The binder covers an exposed strand of its target, a thioredoxin domain-containing protein from Agaricomycotina, along with the loop leading into that strand, parts of nearby helices and the amino-terminal tail. This surface offers backbone groups for strand pairing and hydrophobic side chains bordered by charged ones. All structures and binding effects here are computational predictions, with no experimental measurements behind them.

Target sequence: MNSLNGPTSPKYTFLIFYSSVINGQMWCPDCRRVESTVKEAFDGPDKPKAIIHWVGDKATWRDPKNEARVQWKISNVPTILRIQNGKEVARLGNDNEIMDSKRFQAFLNP

Starting minibinder, 86 residues: DNKELEKFVDKGGMVEFSFKDEDGLKIYIYIYKEGDNYKLVILRSLNGALLELLKEKILTKKEMKKQIKETMKNHKNYKIKLIIHQ

A model of the two together, with the target as the first chain:
């Protein structure tokens, strides 16, 4: 149950799984590739609600007990989940899917 | 009163604390019952609808009570919202 913005959540909440920032940048280049596209989609008051989940440094991410892997079945960063009523209803599991503009737009506005 | 908040959480409600950090960004702390345990979620608003997860932890009842008390002690200008969450 991770949709936590008051008594009537927006129709969807998005979870964005990114590699953590190390030495000033996300350590995963695929995450860096999608950063501006994702920011344009979510950064602003009129955008869909999104929550960034930082998966940790490389060692933390490689640990099979990493909470993103165990709780959310994340196997790759970047991954974006669409959440409805506290449950995953869709995902884009890699940078190529996110950078596909038709696929990304349909994912945001199903 | 922290005891009223504890009772609200035990009835299945969600307590939201909000306050601004040193940079003026809004921090939300959610505490609610999940199964036989309790959950703590801390978010920071980055810009409007975009937030980042700062902390997510499963709490015992003792830890839940302590978290409520510490949050009220450590922040002078917080707002509390009581959310019916089923």

At the start, binder Ala49, Leu51 and Leu53 form backbone hydrogen bonds with target Ala50 and Ile52, laying the binder's fourth strand alongside the target's. Binder Met14, Tyr30 and Val41 gather around Leu4 in the target's tail. Each round makes substitutions in the incumbent, the best design so far, and is judged against it.

What does L51I/E52L/H85M do to binding? It is predicted to impair binding severely. In the incumbent, binder Leu51 rests against target Lys49 and Ile51, binder Glu52 hydrogen-bonds to target Trp54, and binder His85 sits in a loop without lasting contact. The variant has no reliable placement on the target. The strand substitutions are the likelier causes, though this round cannot separate them.

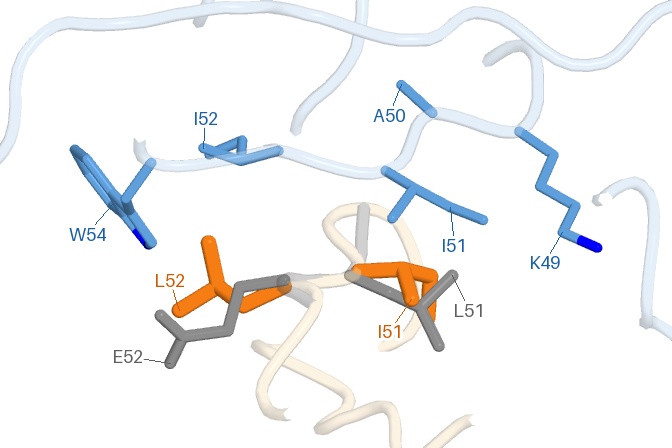
L51I/E52L laid onto the incumbent's pose, with old side chains gray, new ones orange, and target Lys49, Ala50, Ile51, Ile52 and Trp54 blue. The close-ups each come from a single predicted structure, whose polar contacts are dashed; the discussion ignores those that don't recur across predictions.

Does L51I alone make the binder hold more tightly or more loosely? Far more loosely, the prediction says. Binder Leu51 supplies both side-chain packing and backbone bonds to target Ala50 and Ile52, and with isoleucine no convincing complex forms. The two residues are alike in size and hydrophobicity, but isoleucine branches right beside the backbone, a shape that may fit poorly where these strands meet.

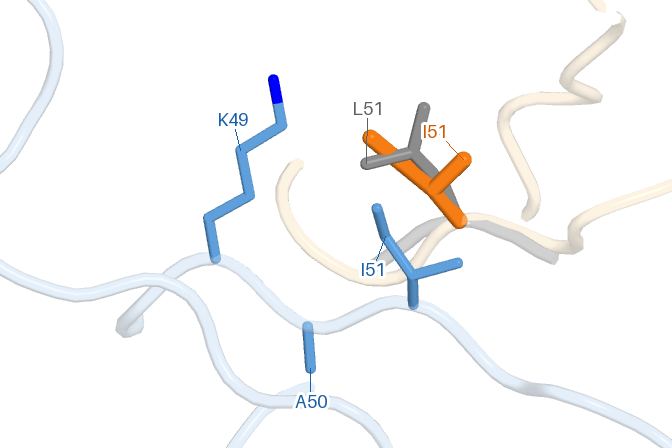
L51I beside target Lys49, Ala50 and Ile51.

Does N47D/A49P/H85K favor or disfavor binding? It is predicted to do neither. Binder Asp47 still touches target Asp43 but loses asparagine's hydrogen bond to it. Binder Pro49, lacking an amide hydrogen, gives up the backbone bond to target Ala50 and leans on target Gly44 and Lys47. Binder Lys85 grazes target Ser3, while binder Leu51 loses its packing against target Lys49. Gains and losses may cancel, and the incumbent stays.

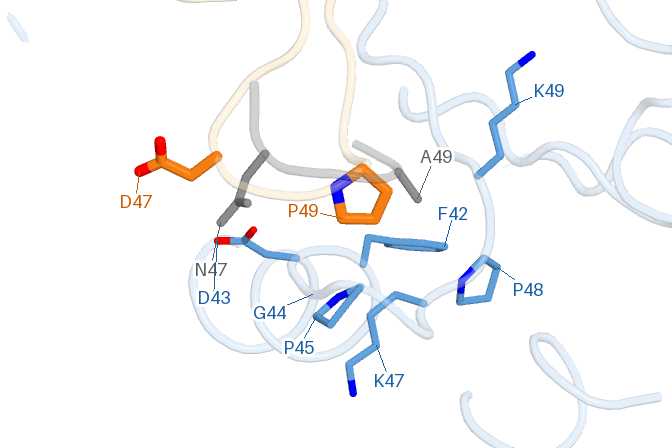
N47D/A49P near target Asp43, Gly44, Lys47 and their neighbors.

Does L46F strengthen the binder's hold? No, predicted binding stays roughly where it was. On the binder's third strand, Leu46 only brushes target Ile52, whereas the larger phenylalanine settles against it. Binder Asn47 also gains a backbone bond to target Gly44. These added contacts bring no clear advantage, and the substitution is dropped.

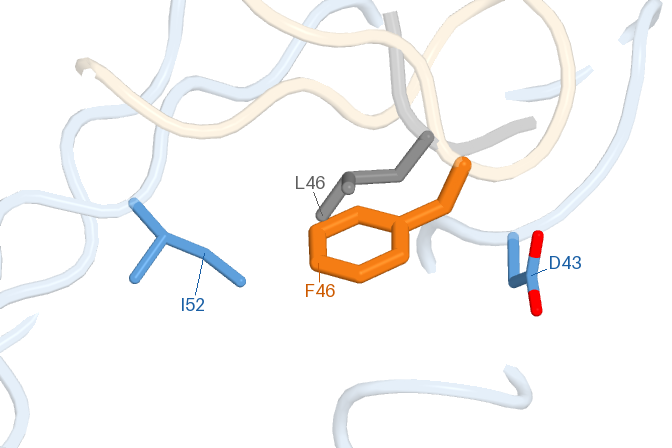
L46F with target Asp43 and Ile52.

True or false: would E34Q/L51E/E52Q outperform the incumbent? False, it is expected to bind much less well, and no dependable pose emerges. Binder Glu34 has no regular contact to lose. L51E puts a charge where leucine meets target Lys49 and Ile51, and E52Q removes the charge from the partner of target Trp54. Either could plausibly upset the paired strand.

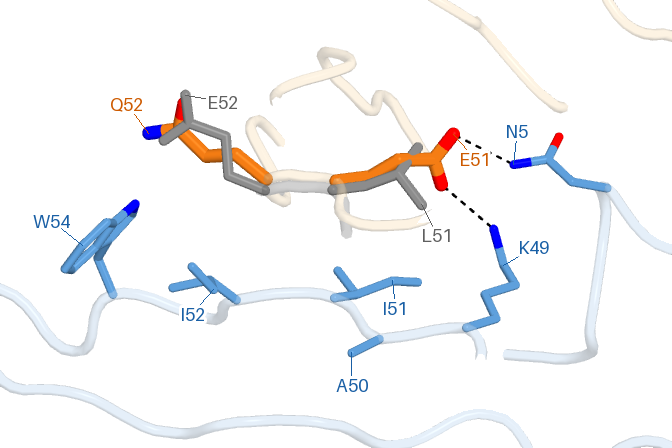
L51E/E52Q facing target Lys49, Ile51, Ile52 and Trp54.

In what direction, if any, does A49S move binding? Upward, according to the prediction. In the binder loop before the fourth strand, Ala49 makes a backbone bond to target Ala50. Serine keeps it, adds another to target Phe42, hydrogen-bonds to the backbone of target Gly44 and Lys47, and nestles against target Lys47 and Lys49. A small hydroxyl-bearing side chain seems well suited to this target loop's exposed backbone. Although binder Tyr32 loses its bond to target Met1, the variant becomes the incumbent.

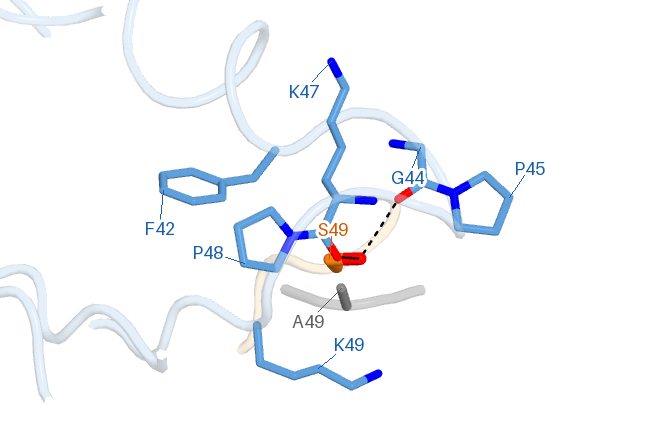
A49S among target Phe42, Gly44, Pro45, Lys47, Pro48 and Lys49.

What does G48T do to binding, with Ser49 now in place? It leaves computed binding about unchanged. Binder Gly48 lightly touches target Phe42 and Gly44, while threonine hydrogen-bonds to the backbone of that Gly44. The new bond may only repay the cost of displacing water or replacing a flexible loop glycine. Glycine stays.

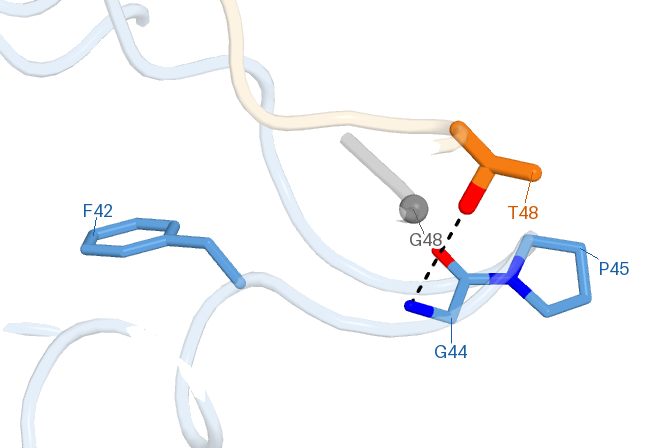
G48T next to target Phe42, Gly44 and Pro45.

Does the E52K variant bind more tightly or more loosely than the incumbent? Much more loosely, as modelled. Binder Glu52 can accept a hydrogen bond from the ring NH of target Trp54. Lysine cannot, and it also reverses the charge. The variant finds no trustworthy pose, suggesting that the acceptor, the negative charge or both matter here.

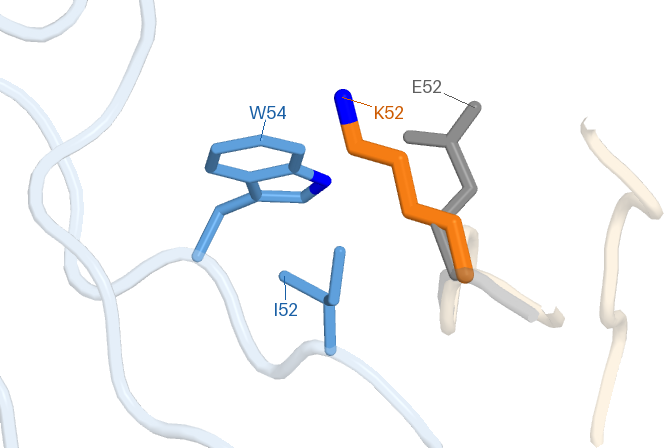
E52K laid onto the incumbent's pose, beside target Ile52 and Trp54.

Is L50V/E52W/H85L favorable or unfavorable for binding? It is strongly unfavorable in the prediction, with no well-defined complex. Valine shortens binder Leu50, which lies against target Ala50 and Ile52, and tryptophan removes the acceptor for target Trp54. Binder His85 only skims target Ser3. Losing binder Glu52 could be enough, but the other substitutions may contribute.

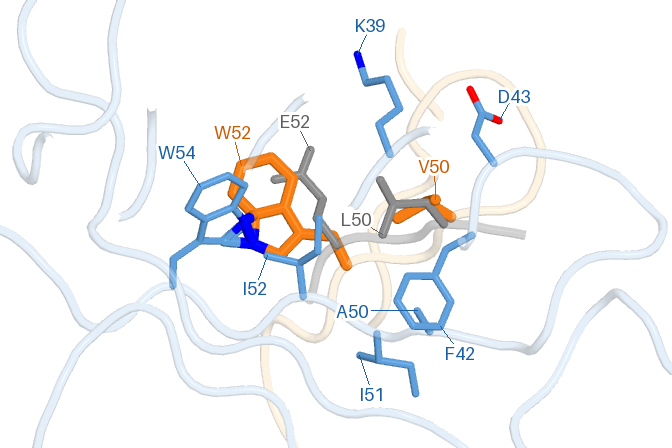
L50V/E52W with target Phe42, Ala50, Ile52, Trp54 and nearby residues.

Does Y32F/E52F/I84L strengthen binding? No, predicted binding gets far weaker, and the binder's placement becomes uncertain. In the incumbent, binder Tyr32 has no persistent contact and binder Ile84 just reaches target Gly6. Suspicion therefore falls on E52F, since phenylalanine cannot reproduce glutamate's hydrogen bond to target Trp54, though its effect is not isolated.

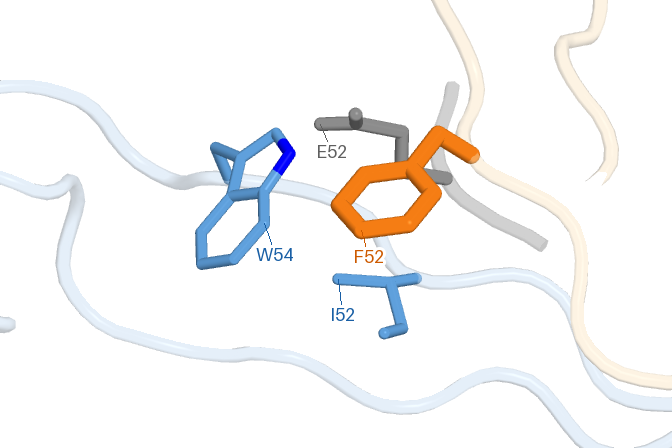
E52F near target Ile52 and Trp54.

True or false: would Y28I/S49A/L51K bind better than the incumbent? False, it is predicted to fall far short. Binder position 28 has no stable contact before or after. Binder Ala49 loses serine's hydrogen bonds and merely brushes the target loop. Binder Lys51 keeps the backbone bonds to target Ala50 and Ile52 but brings a positive charge near target Lys49. Undoing the serine gain probably costs something, and repulsion may add to it.

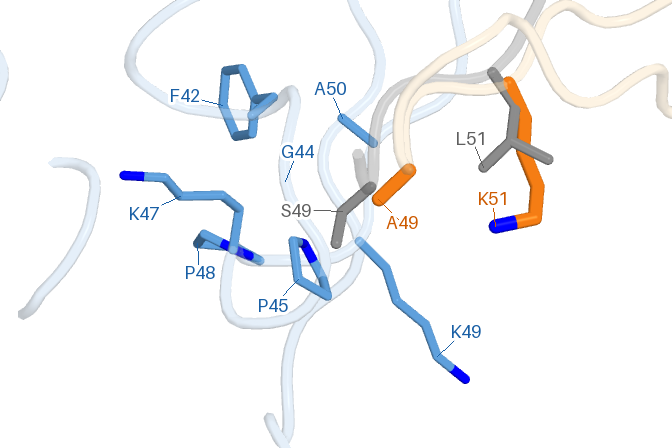
S49A/L51K beside target Phe42, Gly44, Lys47, Lys49 and Ala50.

Which way, if any, does Y30R/N47L/L51A move binding? Steeply downward in the model, leaving no credible pose. Binder Asn47 touches target Lys39 and hydrogen-bonds to target Asp43, a bond that leucine's side chain cannot make. Alanine removes most of the side chain at binder position 51. Arginine adds a charge near the target's tail, where binder Tyr30 now makes no consistent contact. The blame cannot be divided among them.

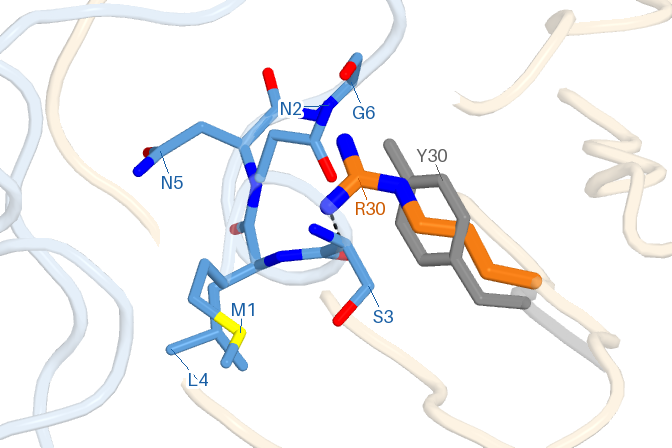
Y30R by the target's tail, from Met1 to Gly6.

What effect does Y32A/L50E/Q86F have on binding? It greatly impairs predicted binding, and the variant cannot be placed with confidence. Of the replaced binder residues, only Leu50 steadily touches the target, at Ala50 and Ile52. Burying a carboxylate against those nonpolar residues is probably costly, although removing the Tyr32 ring could also disturb the binder's own sheet.

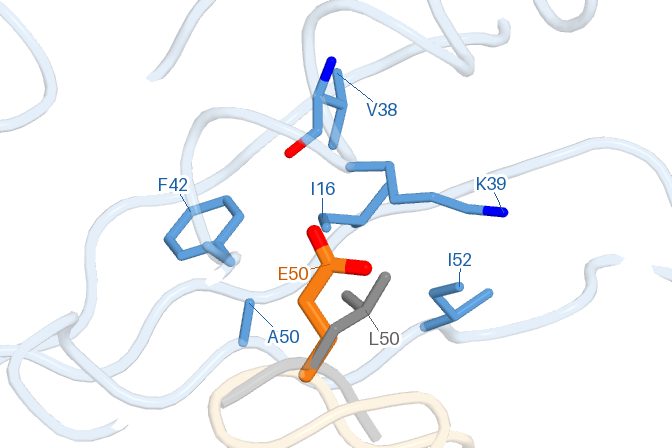
L50E laid onto the incumbent's pose, among target Ile16, Val38, Lys39, Phe42, Ala50 and Ile52.

Is binding tighter or looser with V41A/L43A/E56D? Looser, by the prediction. On the binder's third strand, Ala43 loses leucine's packing against target Ile51, while position 41 has no firm contact either way. Binder Asp56, like the glutamate it replaces, holds a negative charge close to target Glu67. The pose shifts, bringing binder Tyr28 against target Lys49 and binder Leu51 against target Ile51, apparently without making up the loss. The incumbent still carries only A49S.

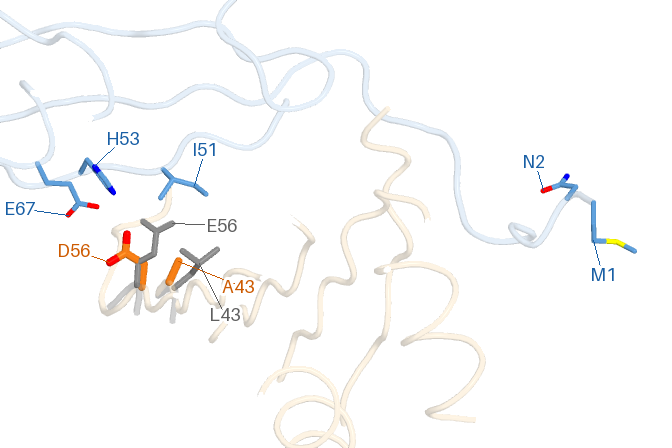
L43A/E56D with target Met1, Asn2, Ile51, His53 and Glu67.

Does K26M/E56S/I84P favor or disfavor binding? It favors binding in the prediction, and the variant becomes the incumbent. On the binder's fourth strand, Ser56 replaces a like-charge encounter with target Glu67 by a hydrogen bond to it. Binder position 26 remains out of contact, and Pro84 gives up a faint touch on target Gly6. Binder Asn47 and Leu50 gain packing against target Asp43, while binder Ser49 loses its bonds to target Gly44 and Lys47 and its packing on the latter. Relief of repulsion is the most direct explanation, but E56S is not tested alone.

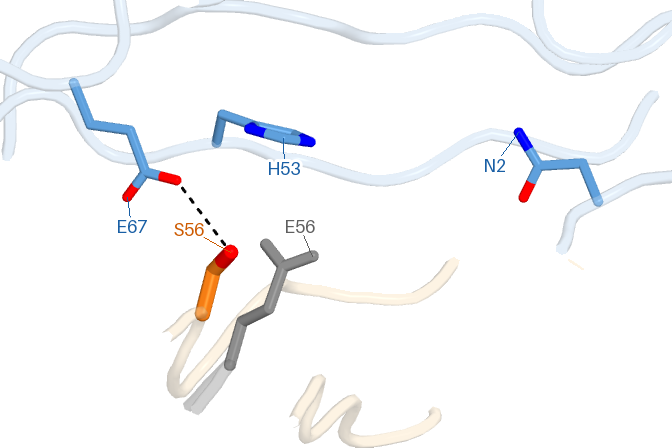
E56S near target Asn2, His53 and Glu67.

Does F17L strengthen the hold on the target? No, modelled binding stays about level. Neither side chain at this position on the binder's first strand makes sustained contact with the target, so exchanging one hydrophobic residue for another seems to matter little. Phe17 is retained.

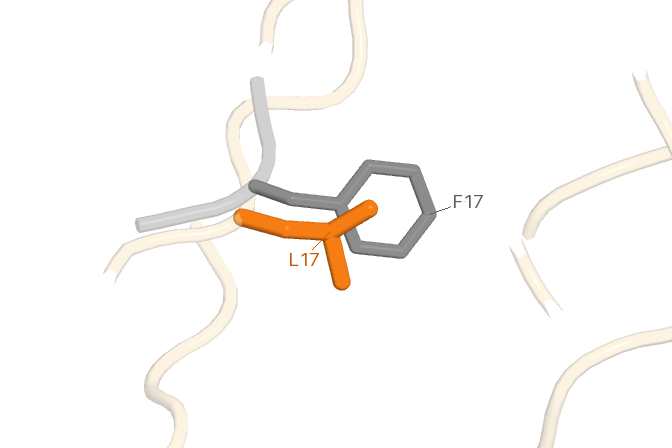
F17L, with no target residue close enough to be drawn.

True or false: would F8Y/L51Y/I80A outperform the incumbent? False, the two are predicted to tie, so the incumbent stays. Binder positions 8, in the first helix, and 80, in the fifth strand, do not engage the target. Binder Tyr51 keeps the backbone bonds to target Ala50 and Ile52 and the packing against target Lys49, but loses contact with target Ile51. Like leucine, tyrosine is large, uncharged and unbranched at its beta carbon. That may explain why it is tolerated when variants with isoleucine, glutamate, lysine or alanine fare poorly.

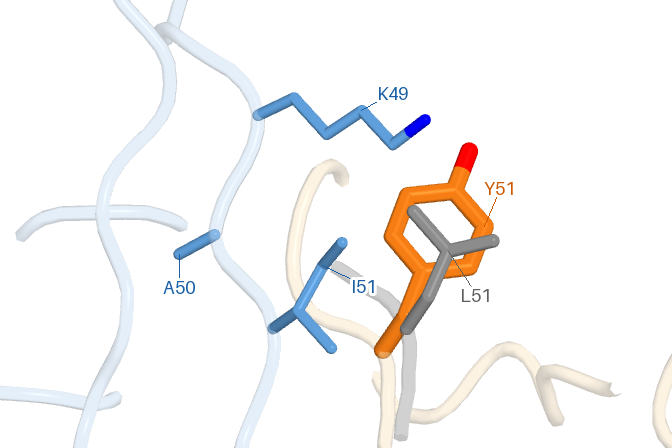
L51Y beside target Lys49, Ala50 and Ile51.

In what direction, if any, does E4K move binding? In neither; predicted binding stays put. The substitution reverses a charge in the binder's first helix, where neither glutamate nor lysine holds a contact with the target. It is not carried forward.

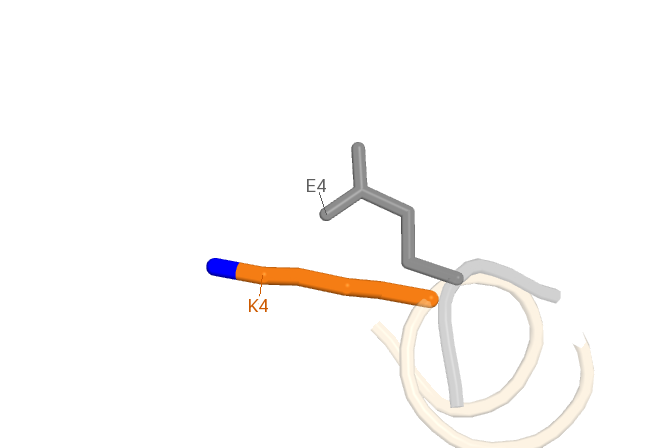
E4K, with no target residue near enough to appear.

The best design overall is the incumbent from round 15, carrying K26M/A49S/E56S/I84P. It is predicted to bind far better than the starting design, and its interface is modelled with confidence.

Final sequence: DNKELEKFVDKGGMVEFSFKDEDGLMIYIYIYKEGDNYKLVILRSLNGSLLELLKSKILTKKEMKKQIKETMKNHKNYKIKLIPHQ

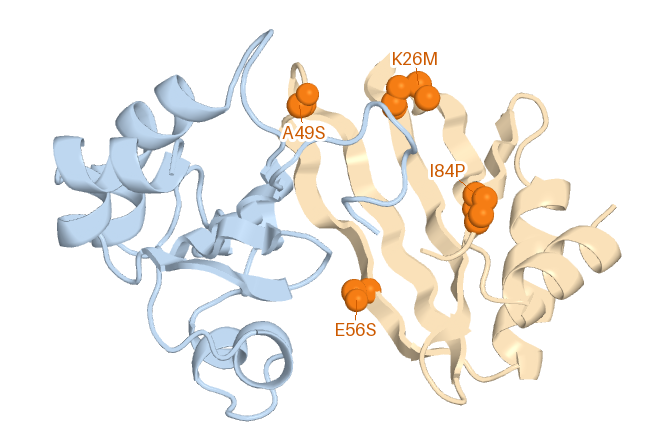
The whole final complex, with the target pale blue, the binder pale orange and the K26M/A49S/E56S/I84P side chains as orange spheres.

Against this target, the predictions favor a binder strand whose backbone pairs with target Ala50 and Ile52. Along it, they favor leucine at binder position 50, against target Phe42, Ala50 and Ile52; leucine or tyrosine at 51, against target Lys49; and glutamate at 52, bonded to target Trp54. Small polar side chains suit both ends. Serine at binder position 49 improves predicted binding by itself, and serine at 56, facing target Glu67, probably helps too. Support appears to come from binder Leu43 on target Ile51, binder Leu53 on target His53, binder Asn47 on target Asp43 and binder Met14 on target Leu4.

The predictions argue most directly against isoleucine at binder position 51 and lysine at 52. With less certainty, because the substitutions come in combination, they discourage other replacements of Glu52, a charge at 50 or 51, smaller side chains at 43, 50 or 51, and an acid at 56. Extra contacts from binder positions 46 and 48 bring no clear predicted gain, and neither do the single substitutions tried away from the interface.